Client: What is the target, and where is its site?

Consultant: It is a DUF2190 family protein from Kocuria rhizophila. The site spans several strands and their neighbouring loops.

Client: The binder is a nanobody, and both chains are numbered sequentially, with no antibody scheme.

Target, possibly one domain of the protein: MAYQSNPVFEYFNDSDRLTCLAGEDLVGKTFVKLAPSTNPQVPAVVPCAAGDRPFGVAQCDKKKGEKVTVYRRGVVSVTASAALTAGKIATAGANGKAAASTDNTGYGFVLADTANGDDAAVALAL

Starting binder: EVQLVESGGGLVQAGGSLRLSCVASGITLEDNLNAWYRQPPGNERDWVATIIRRGTYYADSVKGRFTVSRDNAKNTLYLQMNSLEPEDTATYYCWDMNNQIWGQGTLVTVSS

Backbone model:
Amino acid sequence: MAYQSNPVFEYFNDSDRLTCLAGEDLVGKTFVKLAPSTNPQVPAVVPCAAGDRPFGVAQCDKKKGEKVTVYRRGVVSVTASAALTAGKIATAGANGKAAASTDNTGYGFVLADTANGDDAAVALAL
Amino acid sequence: EVQLVESGGGLVQAGGSLRLSCVASGITLEDNLNAWYRQPPGNERDWVATIIRRGTYYADSVKGRFTVSRDNAKNTLYLQMNSLEPEDTATYYCWDMNNQIWGQGTLVTVSS
């Protein structure tokens, strides 16, 4: 890929990804959720709000209508919305950033201590 | 029916070893995120160890002493606990993140 803004870092070489349509502007390294697609053969995604069930992580910044790579599996960077401790279960927080689960349910696992606003290493289980 | 069943807990002297097992039924553990957590008496559930497709990760308090592993043919998650300390006394739970399923726990008591 040529220039990419705010790109995901893959911590291992075995991430799974899918090409989707951006249903809205997307920020890389944030959780996204499924949305109705104008092309039935290509899923569409939009940013998660806090508590939303994610479909994956946007690979980089994209404008509405552009194709976006979405990570579905693997260990990828996700922007933290708070300080996170290794061992925390991750959920979608505000603006699709990684937040710690309060009920031991979630869609990712934090592998290393991470400061608020930094990139967390998140093992995805979507 | 989907369940995780832990076994192998018990009473052990400080410095001893135990191996915990977690047998899954109704789901396949291969390639899932599986973890061990422990809950000391009167305390919150703490993370112990995690296994993902090609890696293992440990809480600082157990690093070098505990080893998590998985036998995909037996659909079983293991925790090998060596050099046990009284602070390791807890109920140990296995977890599968992909299915959001916890086991019911196995008690480990480490006496001095």

Consultant: All structures and binding effects here are computed, not measured. Each trial is compared with the template, the best design so far.

Client: What about D31N+L33G+I52T+R53N? In the binder's CDR1, D31 pairs with target R73 and L33 rests on target F109. In CDR2, I52 grazes target F12, V75 and A123, and R53 pairs with target D14.

Consultant: The variant is predicted to bind far worse and has no reliable pose. Losing salt bridges and hydrophobic bulk together may be too much, but no single swap can be blamed.

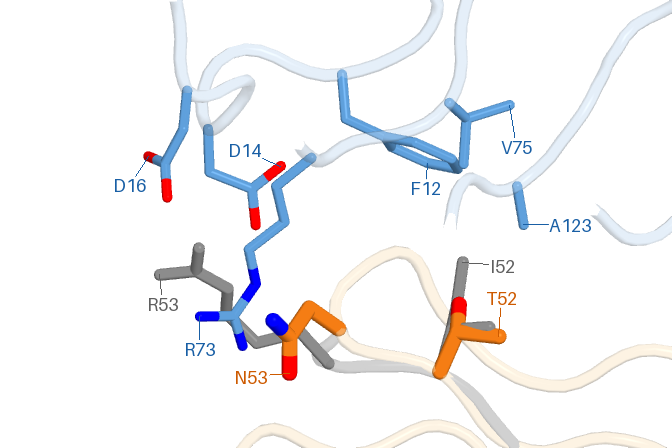
R53N and I52T laid onto the template's pose near target D14, R73 and V75, with old side chains gray, new ones orange and target residues blue. These views use one predicted model apiece and draw its polar contacts as dashes; some don't hold up in repeat predictions, and the text doesn't count them.

Client: And E30K+N34L+M97L+N99Y? Only M97, in CDR3, has steady contacts, with target Y107, G108, F109 and A125.

Consultant: Predicted affinity is about unchanged, so the template stays. L97 trades target Y107 for I89, plausibly one hydrophobic fit for another. The other new residues make no lasting contact.

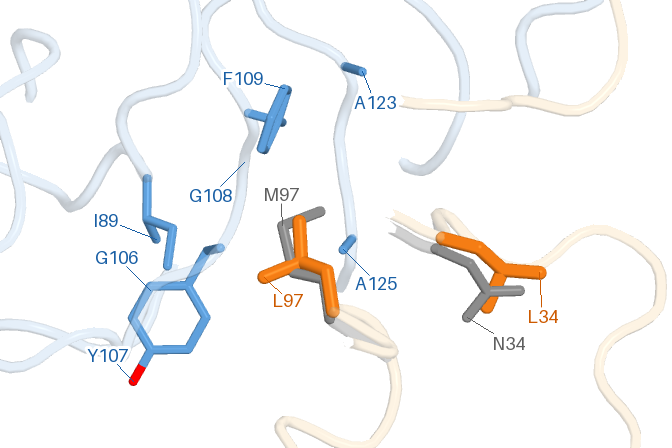
M97L and N34L, with target I89, Y107, F109 and A125.

Client: T50R changes a CDR2 residue lying against target F109. What happens?

Consultant: The predicted effect is strongly negative, with no dependable pose. A long, charged side chain probably fits poorly against that ring.

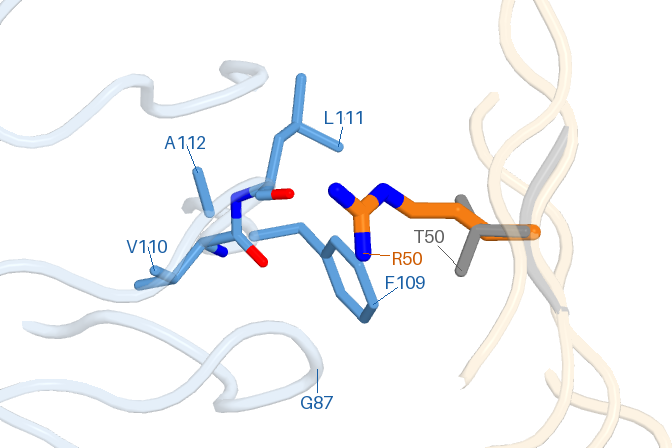
T50R laid onto the template's pose, near target F109 and L111.

Client: How about I52Y, where isoleucine only brushes target F12, V75 and A123?

Consultant: This is predicted to bind better and becomes the template. Y52 packs against target G74, V75 and A123 and hydrogen-bonds to the backbone of G74 and L124. Its ring likely fills spare room while its hydroxyl reaches polar backbone atoms.

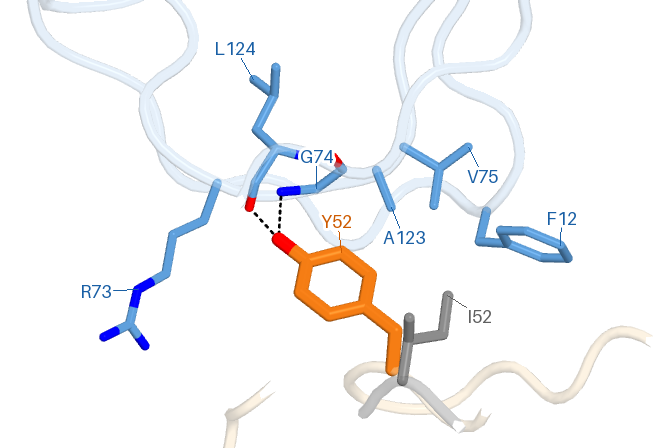
I52Y, with target G74, V75, A123 and L124.

Client: What does T50S do to that threonine's contact with target F109?

Consultant: It is expected to reduce affinity. Serine still touches F109, but binder Y52 loses its hydrogen bonds to the target backbone. Threonine's methyl may help seat CDR2.

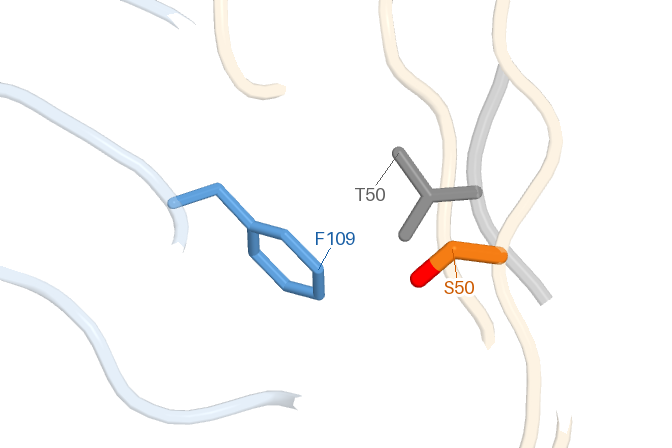
T50S beside target F109.

Client: And Y57V, in CDR2, where tyrosine lies on target F12 and L111?

Consultant: The predicted effect is negative. Valine hardly reaches L111, and binder Y52 loses its hold on target G74 and A123. The shorter side chain probably leaves this hydrophobic patch poorly covered.

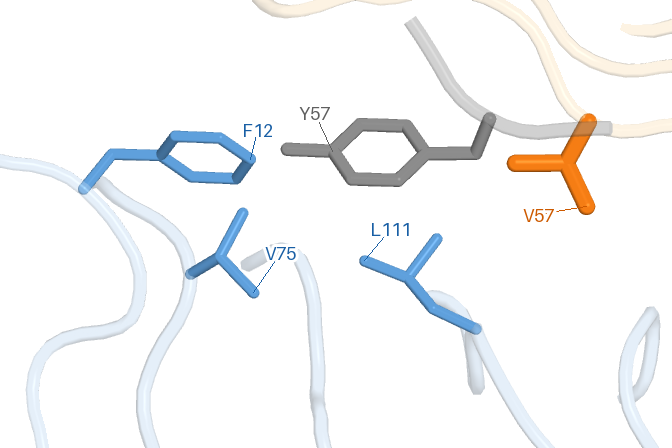
Y57V, with target F12, V75 and L111.

Client: R53 forms salt bridges with target D14 and D16 but sits near the like charge of R73. How does R53T fare?

Consultant: It is predicted to bind worse. Threonine hydrogen-bonds to D14 but cannot form salt bridges. Attraction to the aspartates apparently outweighs any repulsion from R73.

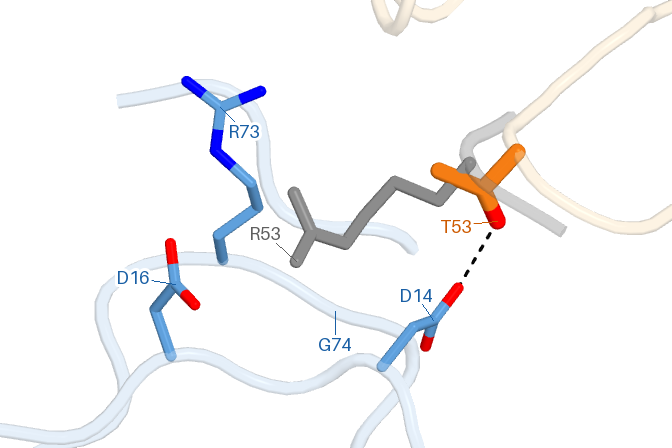
R53T, with target D14, D16 and R73.

Client: What about G55R, at a CDR2 glycine with no steady target contact?

Consultant: It is expected to enhance affinity greatly, and it is carried forward. R55 packs on target F12 and forms a salt bridge with D14, while binder R54 gives up its own. Arginine seems to suit both neighbours, offering a long stem to the ring and a charge to the acid.

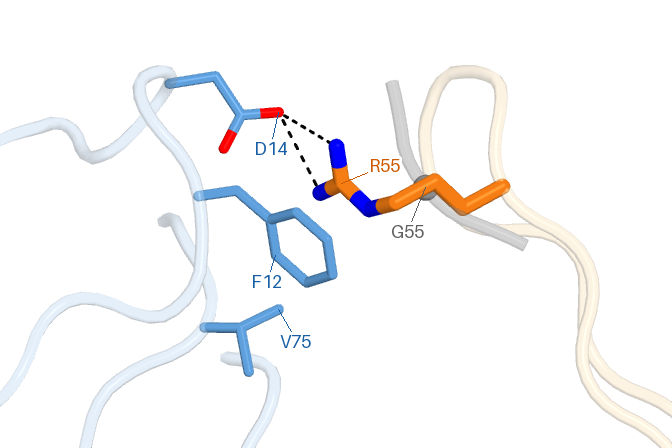
G55R, with target F12, D14 and V75.

Client: Next is M97F. Methionine touches target Y107, G108, F109 and A125.

Consultant: The predicted effect is neutral, and the swap is not kept. F97 retains G108 and F109 and exchanges the others for I89, while binder L33 picks up target A123 and A125. This patch appears to accept different hydrophobic shapes.

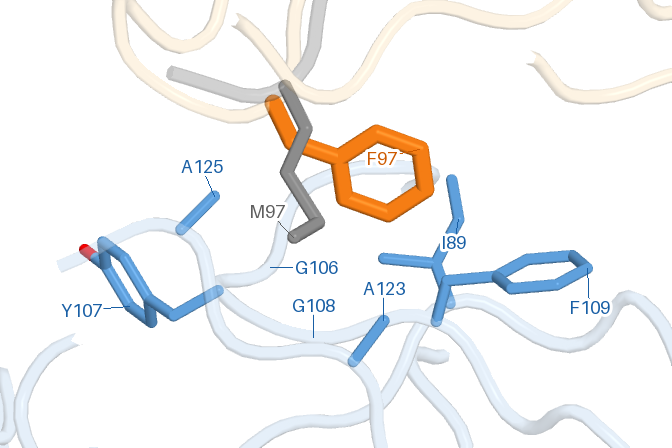
M97F, with target I89, G108, F109 and A125.

Client: And N99H, at a CDR3 position without a lasting target contact?

Consultant: That is predicted to bind worse. Histidine makes no steady contact either, so the contacts offer no explanation.

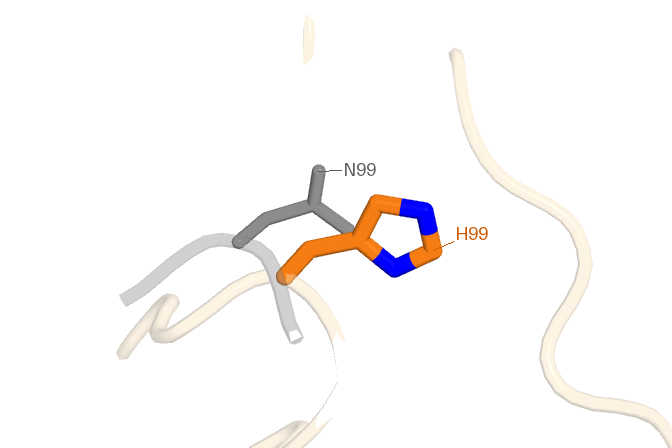
N99H, with no target residue close enough to draw.

Client: What of E30K+N32D+M97F+N99H? E30 and N99 have no steady contacts, N32 in CDR1 skims target R73, and M97 covers target Y107 to F109 and A125.

Consultant: The predicted effect is positive, and this becomes the template. F97 lies on target I89, G108 and F109, and binder Y57 gains F109, while K30, D32 and H99 hold no steady contact. Neither M97F nor N99H helps alone, so the gain may come from the CDR1 swaps or from the combination.

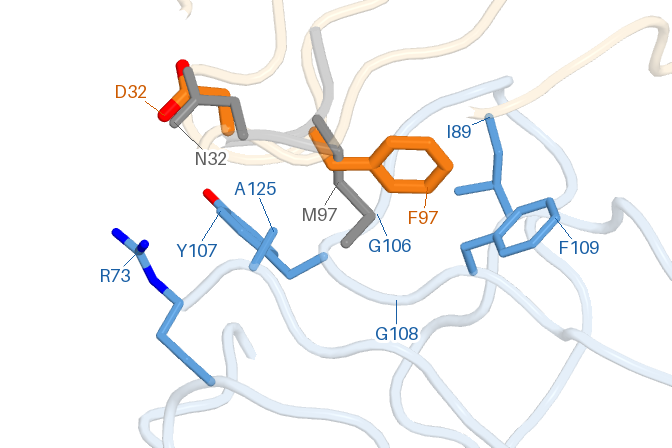
M97F and N32D, with target R73, I89 and F109.

Client: Y57 now rests on target F109 and L111. What does Y57L do?

Consultant: It is expected to reduce affinity sharply. Leucine keeps only L111, and binder L33 loses target A123 and A125. Taken with valine, this suggests that hydrophobicity is not enough and tyrosine's broad ring matters.

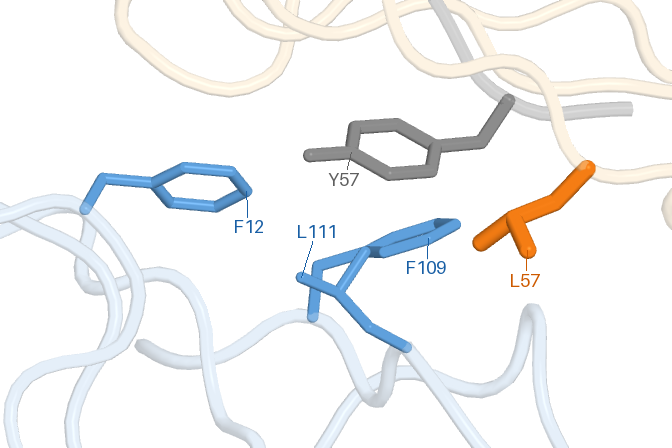
Y57L, with target F12, F109 and L111.

Client: How about N34L alone? That CDR1 asparagine has no steady target contact.

Consultant: It is predicted to bind better and joins the template. Leucine has no steady contact either, and binder Y57 loses target F109, so the contacts don't explain the gain. An effect within the nanobody is possible.

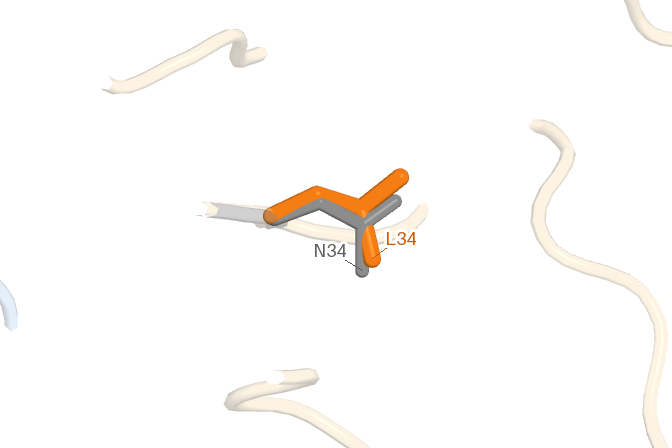
N34L, with no target residue near enough to show.

Client: Consider L33W+T50R+R55L+N98Y. L33 touches target F109, A123 and A125, T50 touches F109, R55 meets F12 and D14, and N98 in CDR3 touches A125.

Consultant: The predicted effect is heavily negative, and no trustworthy pose emerges. T50R has a similar result alone and could be sufficient, so the other swaps cannot be judged individually.

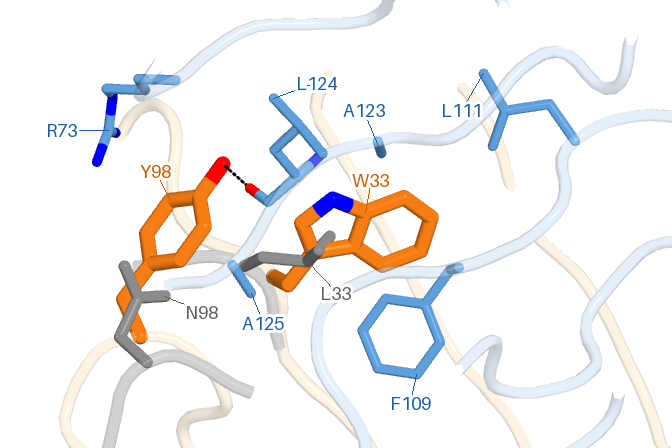
L33W and N98Y, with target F109, A123 and A125.

Client: What about R55F, where arginine packs on target F12 and pairs with D14?

Consultant: This is predicted to bind much worse. Phenylalanine keeps F12, but the salt bridge disappears and the pose shifts. Packing alone apparently cannot replace the charge.

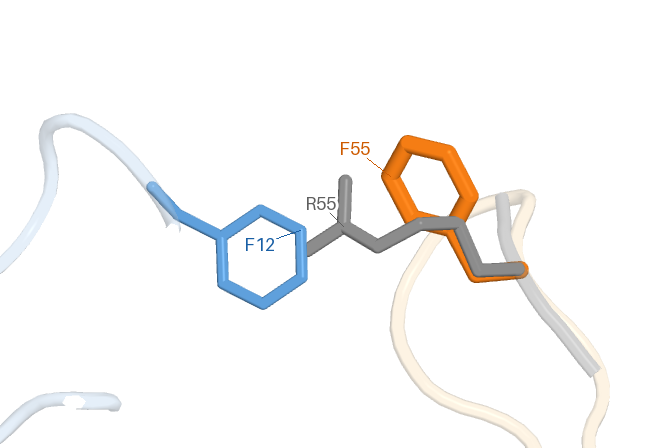
R55F near target F12, with the old binder laid onto the new pose.

Client: And Y52S+R55I+W95S+F97S? Y52 engages target G74, V75, A123 and L124, and R55 engages F12 and D14. In CDR3, W95 touches target I89 and T105, and F97 touches I89, G108 and F109.

Consultant: Together they are expected to reduce affinity severely, and the pose becomes uncertain. Stripping away aromatic rings and a charge probably removes too much interface, though each swap's share is unknown.

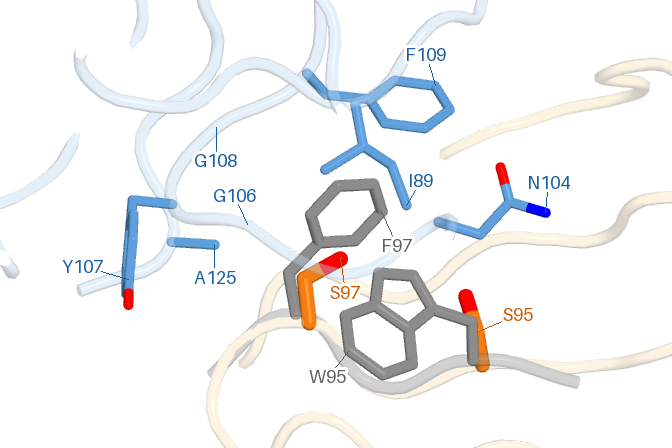
F97S and W95S, with target I89, G108 and F109.

Client: What does Y52G do, given tyrosine's packing and its hydrogen bonds to the backbone of target G74 and L124?

Consultant: The predicted effect is large and negative. Glycine makes no steady contact, binder L33 loses target F109, and binder R53 loses its salt bridge with D14. Tyrosine therefore seems to position its neighbours too.

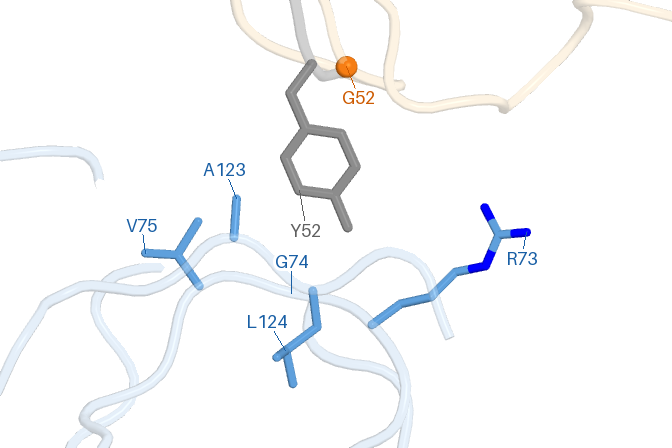
Y52G, with target G74, V75, A123 and L124.

Client: How does L33V fare? Leucine sits against target F109, A123 and A125.

Consultant: It is predicted to bind far worse. Valine only grazes those residues and L124, and binder Y52 loses packing and its bond to the L124 backbone. Leucine's extra reach is probably needed to fill this space.

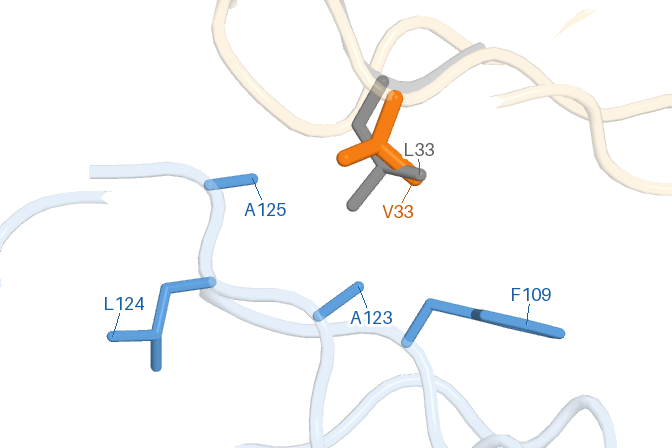
L33V, with target F109, A123, L124 and A125.

Client: And W95I, where tryptophan lies on target I89 and T105?

Consultant: It is expected to reduce affinity greatly. Isoleucine has no lasting contact, and binder F97 and Q100 lose packing on target G108 and G106, respectively. The large indole likely both reaches the target and supports CDR3.

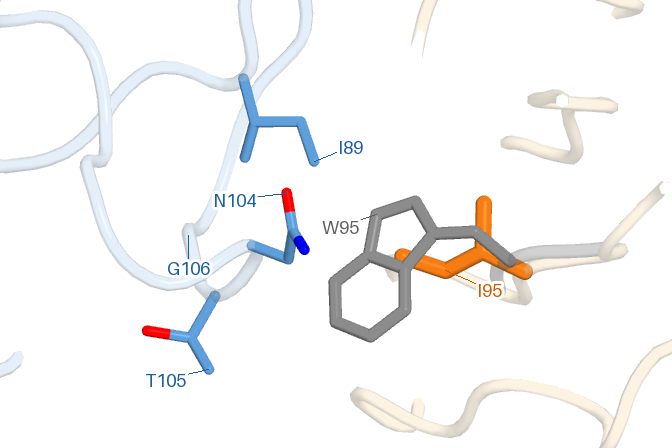
W95I, with target I89, T105 and G106.

Client: Which design comes out best overall?

Consultant: The one carrying E30K+N32D+N34L+I52Y+G55R+M97F+N99H. It is predicted to bind far better than the start, with a confidently modelled interface.

Final binder: EVQLVESGGGLVQAGGSLRLSCVASGITLKDDLLAWYRQPPGNERDWVATIYRRRTYYADSVKGRFTVSRDNAKNTLYLQMNSLEPEDTATYYCWDFNHQIWGQGTLVTVSS

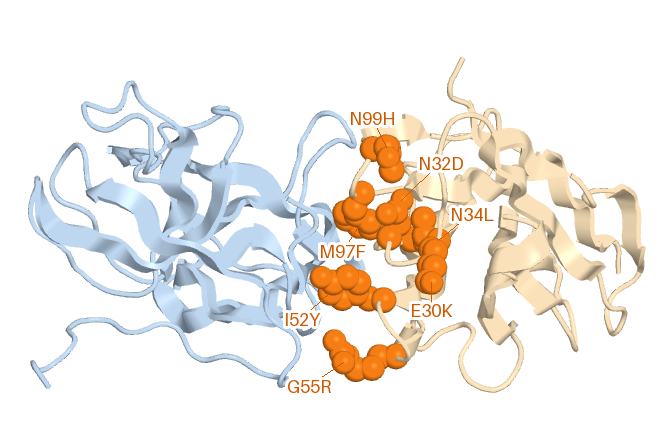
The whole final complex, with the target pale blue, the binder pale orange and side chains that differ from the start as orange spheres.

Client: So what does this target want from a binder?

Consultant: The predictions favor close hydrophobic cover of target I89, F109, L111 and A123, from binder L33, T50, Y57, W95 and a hydrophobic residue such as phenylalanine or methionine at 97. They favor tyrosine at 52, which packs and hydrogen-bonds to the target backbone, and arginines at 53 and 55 facing target D14. Leucine at 34 helps for unclear reasons. Framework Y37, W47 and W102, along with CDR3 N98 and Q100, also contact the target, but no trial tests them alone.

The predictions argue against shrinking binder positions 33, 50, 52, 57 or 95, putting arginine at 50, or removing the positive charge at 53 or 55.